The target is a bacterial addiction module toxin of the RelE/StbE family. The site is a largely helical surface, with neighboring loops and strands, where hydrophobic side chains lie among charged ones. The binder is an antibody Fv.

Target sequence: MDKVTKALKALNEYERKVAKLILEKIIRKDFSNLDIKKLKSREDIFRIRKGKIRIIYRIDKKGEVFILTIERRSDKTYKGL

Starting design: VH: QVQLQESGPGLVAPSQSLSITCTVSGFSLVLLFINWVRQPPGKGLEWLGMIWLIDRPSYNSALKSRLSISKDNSKSQVFLKMNSLHTDDTARYYCARTNLGAMRYWGQGTTLTVSS VL: DIVLTQSPASLSASVGETVTITCRASGNLKNYFAWYQQKQGKSPQLLVYSVSNLLDGVPSRFSGSGSGTQYSLKINSLQPEDFGSYYCQHSNTYRWTFGGGTKLEIK

Numbering runs sequentially along each chain and follows no antibody scheme. All structures and outcomes here are computed predictions, with no experiment to confirm them.

At the start, heavy-chain V30, F33, W52 and I54 rest against target V4, I27, E24 and K20, respectively. CDR-H3 engages target K62 through E64, including a salt bridge from heavy-chain R97 to E64, and light-chain Y32 meets target D30. Each mutant is made from the best design so far, the baseline, and compared with it.

The first mutant is heavy-chain W52R in CDR-H2, where the tryptophan lies against target E24. The modelled interaction gets stronger, and W52R enters the baseline. Arginine keeps the packing and adds a salt bridge to E24, while light-chain Y94 gains contact with target R28. The likely reason is that arginine offers both a long stem to lie along the glutamate and a positive tip to pair with it.

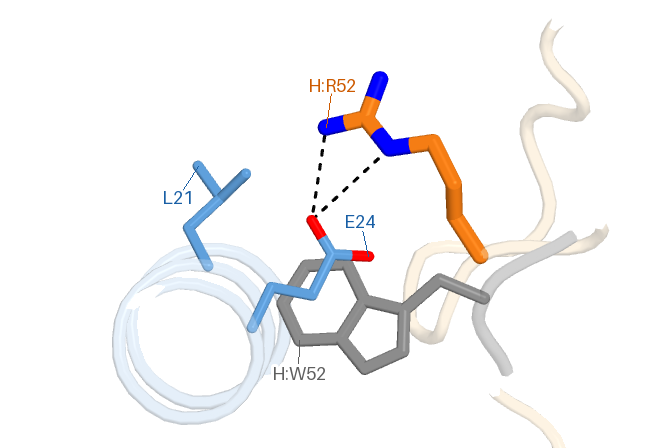
Heavy-chain W52R near target L21 and E24, with the old binder laid onto the new pose, the old side chain gray, the new one orange and the target blue. In every panel, a dashed line is a polar contact in that particular model; the text follows the consensus of the predictions, so the two can differ.

Heavy-chain N99D alters a CDR-H3 asparagine that, in this baseline, only grazes target I27, G63 and E64. The mutant ranks about level and is not kept. The aspartate puts a negative charge near E64, while heavy-chain S28 gains a hydrogen bond to target D2 and heavy-chain V30 reaches target T5 and L8. Those gains may offset the repulsion.

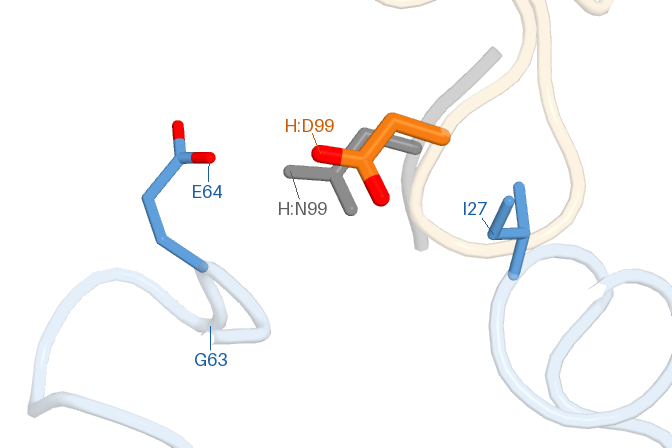
Heavy-chain N99D with target I27, G63 and E64.

In CDR-H1, heavy-chain S28I replaces a serine that brushes target D2. Predicted binding is essentially unchanged, so serine stays. The isoleucine leans on D2, and heavy-chain L31 and L53 pick up target V4 and I27, respectively. A hydrocarbon is a poor partner for a carboxylate, which may limit the benefit.

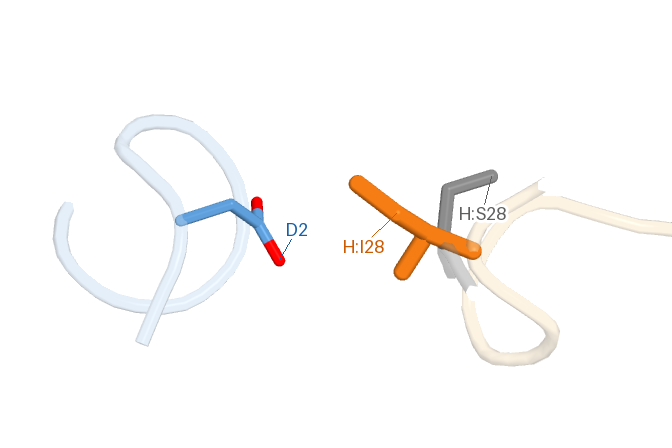
Heavy-chain S28I beside target D2.

Heavy-chain G101Y/light-chain N92D changes CDR-H3 and CDR-L3 together. The glycine shares a backbone-to-backbone hydrogen bond with target I27, and the asparagine sits at the fringe of target R28. The pair is computed to be highly unfavorable and is dropped. The mutant cannot be placed reliably on the target, so there are no new contacts to read. A tyrosine may not fit where the backbones approach so closely, but neither mutation is tested alone.

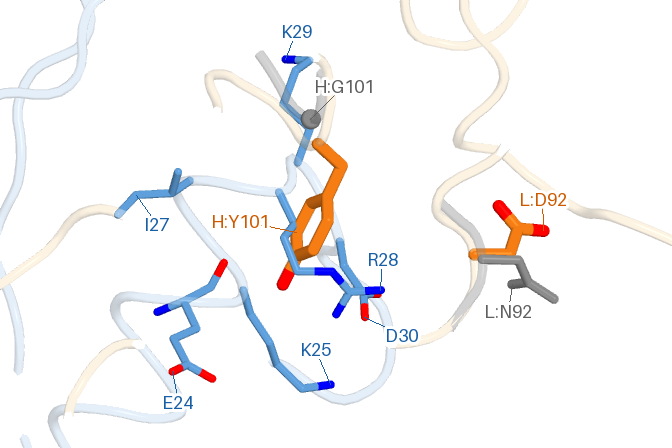
Heavy-chain G101Y/light-chain N92D laid onto the earlier design's pose, with target E24, K25 and I27 through D30.

Light-chain S91G removes the side chain of a CDR-L3 residue whose backbone hydrogen-bonds to target R28. The modelled interaction gets weaker, and serine is retained. Glycine holds no lasting contact, and the losses extend to the heavy chain: L53 loses its backbone bond to target E24, and T98 and G101 lose their contacts with target I27. Glycine has the same backbone groups as serine, so a looser or reshaped loop is a plausible cause.

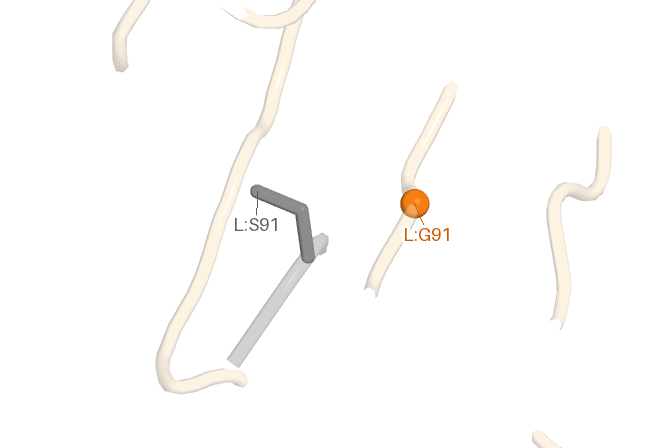
Light-chain S91G, with no target residue near enough to draw.

Light-chain Y32V, in CDR-L1, replaces a tyrosine that both rests on target D30 and hydrogen-bonds to it. The ranking hardly moves, and the baseline stands. Valine still touches D30 without the hydrogen bond, and light-chain Y94 gains packing against target E24. This suggests that the tyrosine's hydrogen bond contributes little on balance.

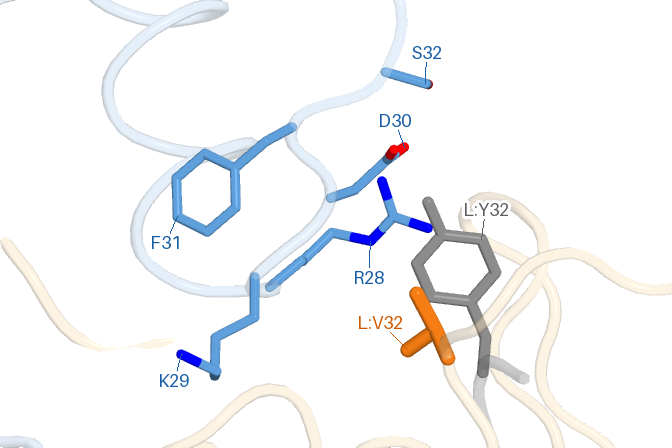
Light-chain Y32V alongside target R28 through S32.

Heavy-chain D55K reverses a CDR-H2 charge that is only marginally in touch with target K20. It is computed to be neutral and is not adopted. The lysine finds no stable partner, though heavy-chain S28 and V30 gain contacts with target D2 and L8, respectively. The position is probably too peripheral for its charge to matter much.

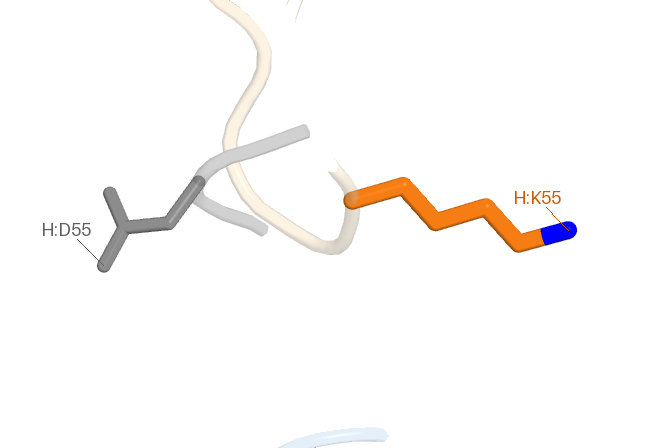
Heavy-chain D55K, with the old binder laid onto the new pose and no target residue within drawing range.

Heavy-chain L53Y changes a CDR-H2 leucine that sits against target L23 and E24 and bonds to E24 through its backbone. The mutation is predicted to impair binding severely, so leucine stays. The tyrosine lies against target L8 instead, heavy-chain I54 loses its contacts with target L21 and E24, and heavy-chain T98 comes off target I27. The long, rigid ring seems not to fit the leucine's space and probably displaces the loop.

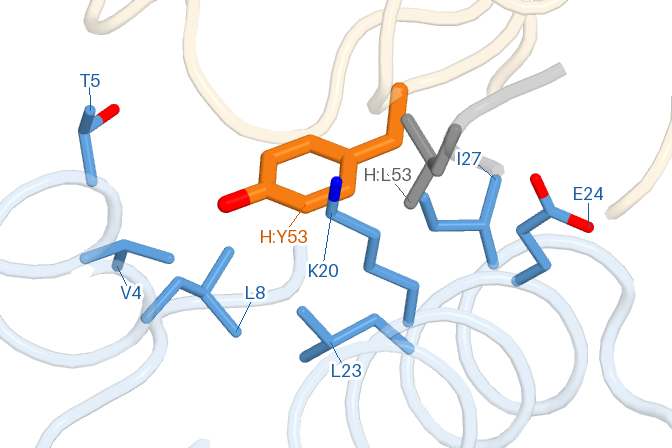
Heavy-chain L53Y among target residues including L8, L23, E24 and I27.

Heavy-chain L29V shortens a CDR-H1 residue with no consistent target contact. The modelled interaction stays much the same, and the mutation is left out. Valine just skims target D2, and heavy-chain L53 gains contact with target I27. This side chain probably serves the loop more than the interface.

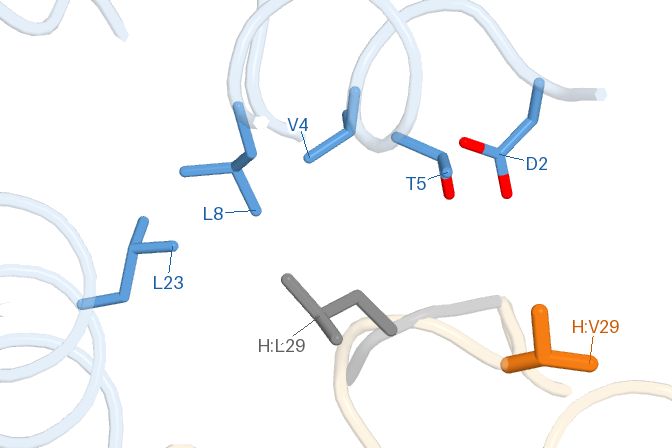
Heavy-chain L29V with target D2, V4, T5, L8 and L23.

Light-chain D56E lengthens an acidic CDR-L2 residue that lightly touches target K61. Predicted binding shows no real change, and aspartate remains. Glutamate makes an equally faint contact with target K62, so the extra reach apparently buys no firm ion pair.

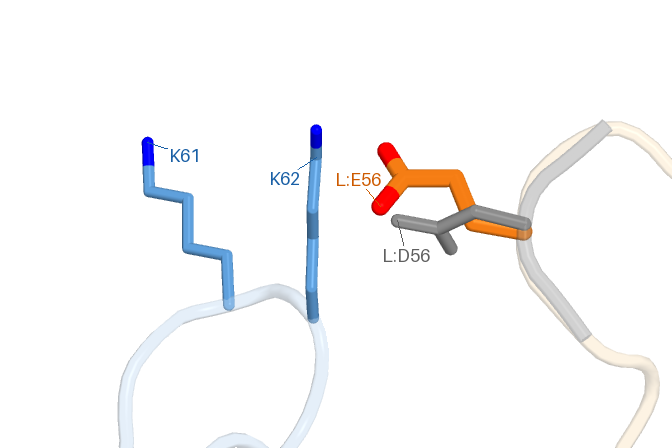
Light-chain D56E near target K61 and K62.

Heavy-chain L53V returns to the leucine lying on target L23 and E24. This mutant ranks alongside the baseline and does not replace it. Valine contacts target K20 and E24, and heavy-chain S28 gains a hydrogen bond to target D2. Taken with L53Y, this suggests that the position accepts a smaller aliphatic residue much more readily than a bulky aromatic one.

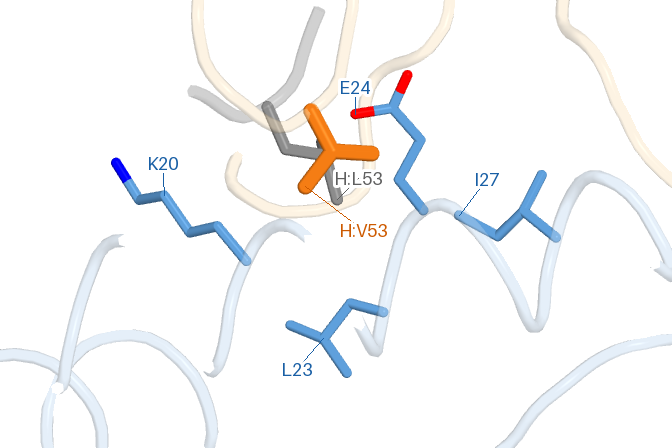
Heavy-chain L53V with target K20, L23, E24 and I27.

Light-chain Y32F removes only the hydroxyl from the tyrosine that lies on, and hydrogen-bonds to, target D30. It is predicted to improve binding and joins W52R in the baseline. The ring still rests on D30, heavy-chain L53 gains target I27, and light-chain Y94 loses a hydrogen bond to target E24. Valine also lacks the hydroxyl but is neutral, so the ring seems to be the useful part. The hydroxyl may cost more in lost hydration than its bond repays.

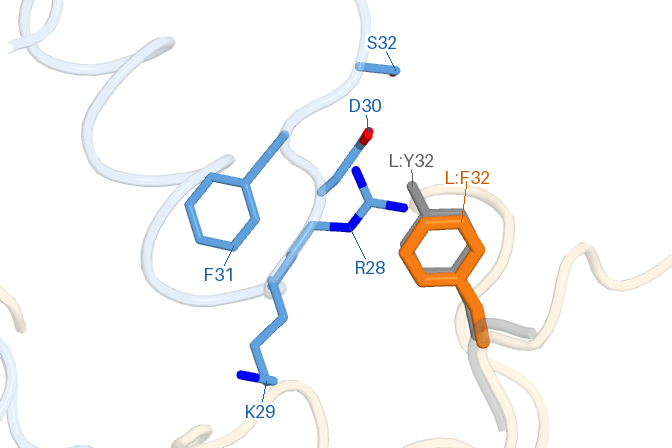
Light-chain Y32F alongside target R28 through S32.

Heavy-chain F33I/I54F swaps residue types between CDR-H1 and CDR-H2. Beforehand, F33 contacts target I27 and R28, while I54 contacts target K20 and L21 and makes a backbone hydrogen bond to target E24. The mutant ranks higher, and both mutations are carried forward. I33 keeps I27, and F54 now spans target L8, K20 and L23. Heavy-chain F27 and V30 gain target E64 and D2, respectively, while heavy-chain L53 loses its backbone bond to E24. Covering the target's leucines with a ring is an appealing explanation, but the credit cannot be divided between the mutations.

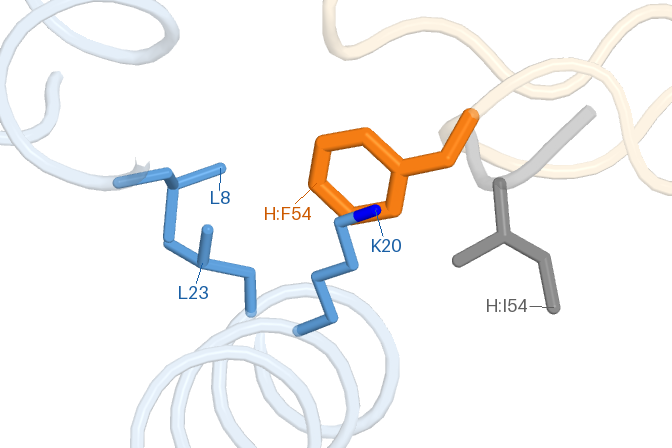
Heavy-chain I54F with target L8, K20 and L23, the old binder laid onto the new pose.

Heavy-chain L32R puts a charge at a CDR-H1 position that has no regular partner on the target. The computed effect is negligible, and leucine is kept. Arginine forms a salt bridge with target E64 and a hydrogen bond to the backbone of target V65, but heavy-chain F27 and V30 lose their contacts with E64 and D2. It looks like an even trade of packing for polar bonds.

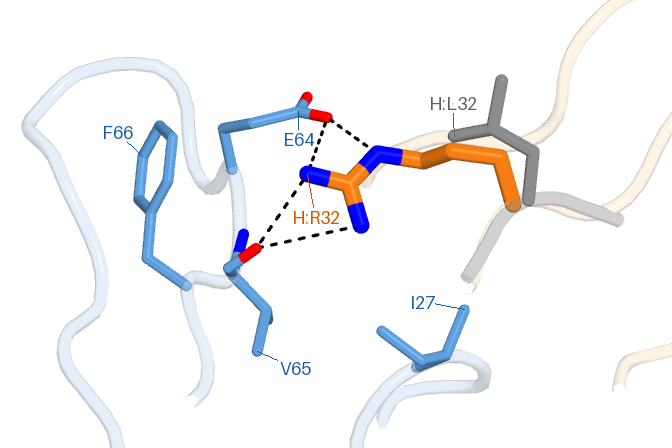
Heavy-chain L32R with target I27, E64, V65 and F66.

Light-chain N53K changes a CDR-L2 asparagine that makes no sustained contact with the target. The ranking is about the same, so the baseline holds. Lysine does not engage the target either, presumably because it lies outside the interface.

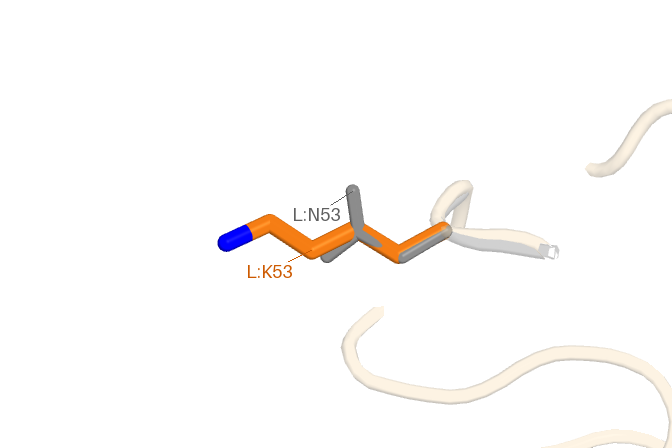
Light-chain N53K, with no target residue close enough to show.

Heavy-chain T98A trims a CDR-H3 threonine that touches target I27 in an earlier baseline but has no steady contact in this one. The modelled interaction gets much weaker, and the mutation is discarded. Alanine likewise stays off the target, heavy-chain R104 loses its hydrogen bond to the backbone of target K62, and heavy-chain L100 gains target K29. These changes hardly explain so large a drop. The threonine may support the shape of CDR-H3.

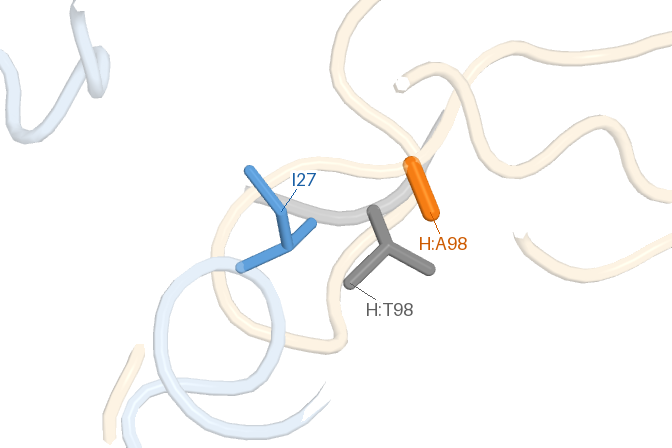
Heavy-chain T98A near target I27.

Heavy-chain R52I/G101P replaces the arginine paired with target E24 and the CDR-H3 glycine, which now only skirts target I27, R28 and K29. The mutant ranks far lower and is set aside. Isoleucine touches E24 without a salt bridge, proline meets K29, and heavy-chain N99 gains a hydrogen bond to target E64. Losing the ion pair, constraining the backbone with proline, or both could be responsible.

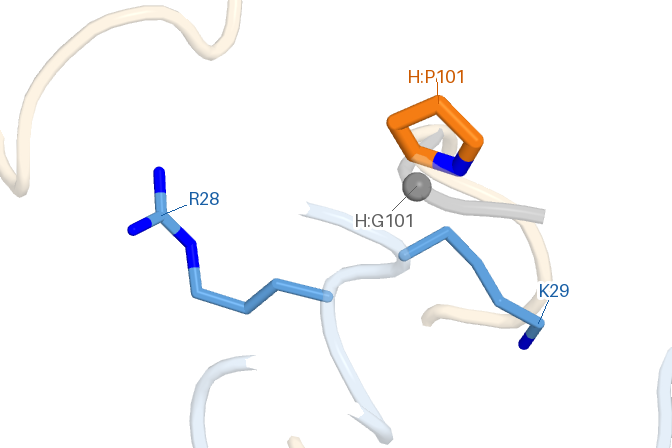
Heavy-chain G101P with target R28 and K29.

Heavy-chain V30T/light-chain T93P alters a CDR-H1 valine resting on target D2 and a CDR-L3 threonine in glancing contact with target R28. The combination is computed to be unfavorable and is not kept. T30 hydrogen-bonds to D2 and lies against D2 and target V4, P93 meets R28, and heavy-chain L100 gains target K29. However, light-chain S91 loses its backbone bond to R28, and light-chain Y94 loses its packing on target E24 and R28. Proline may distort CDR-L3, although its effect is not isolated from that of V30T.

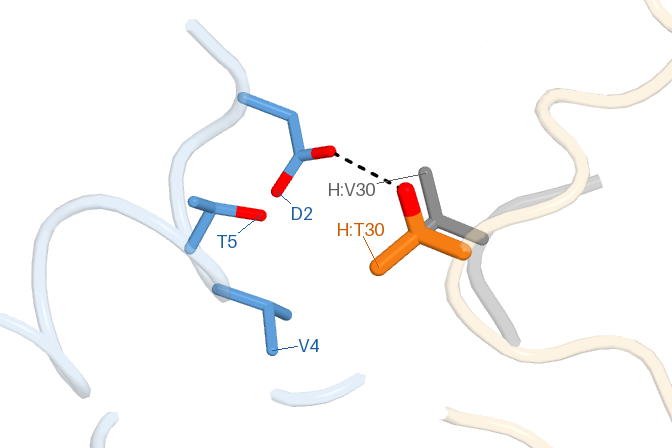
Heavy-chain V30T with target D2, V4 and T5.

The best design overall carries heavy-chain F33I/W52R/I54F and light-chain Y32F. It ranks far higher than the start, and its interface is predicted with moderate confidence.

Final design: VH: QVQLQESGPGLVAPSQSLSITCTVSGFSLVLLIINWVRQPPGKGLEWLGMIRLFDRPSYNSALKSRLSISKDNSKSQVFLKMNSLHTDDTARYYCARTNLGAMRYWGQGTTLTVSS VL: DIVLTQSPASLSASVGETVTITCRASGNLKNFFAWYQQKQGKSPQLLVYSVSNLLDGVPSRFSGSGSGTQYSLKINSLQPEDFGSYYCQHSNTYRWTFGGGTKLEIK

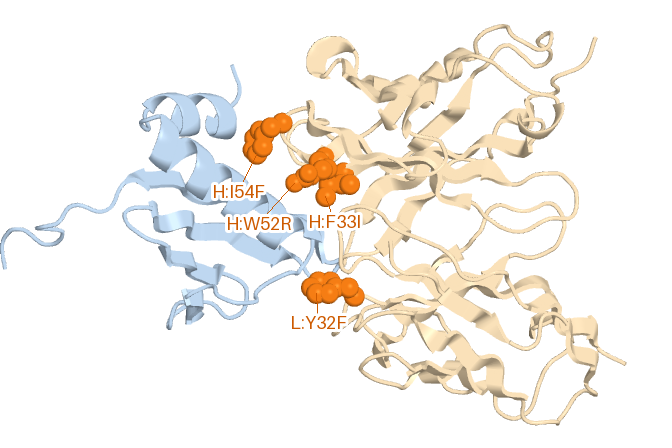
The whole final complex, with the target pale blue, the binder pale orange and the side chains that differ from the start as orange spheres.

For this target, the predictions favor hydrophobic cover on the helices, with a complementary charge beside it. On the heavy chain, that means arginine at 52 for target E24, a modest aliphatic residue at 53 near target L23 and E24, and the pairing of I33 on target I27 with F54 across target L8, K20 and L23. Heavy-chain L31 extends the cover to target V4 and I67, while heavy-chain R97, N99, L100 and R104 hold target K62 through E64. On the light chain, they favor a ring without a hydroxyl at 32 against target D30, and an undisturbed CDR-L3 that presents S91 to target R28 and Y94 to target E24 and R28.

The predictions argue against tyrosine at heavy-chain 53, alanine at heavy-chain 98 and glycine at light-chain 91. Replacing heavy-chain G101 or putting proline at light-chain 93 also looks risky, though that evidence comes only from paired mutations. Changing charges around the rim brings little computed benefit, and a new contact is best judged together with whatever it displaces.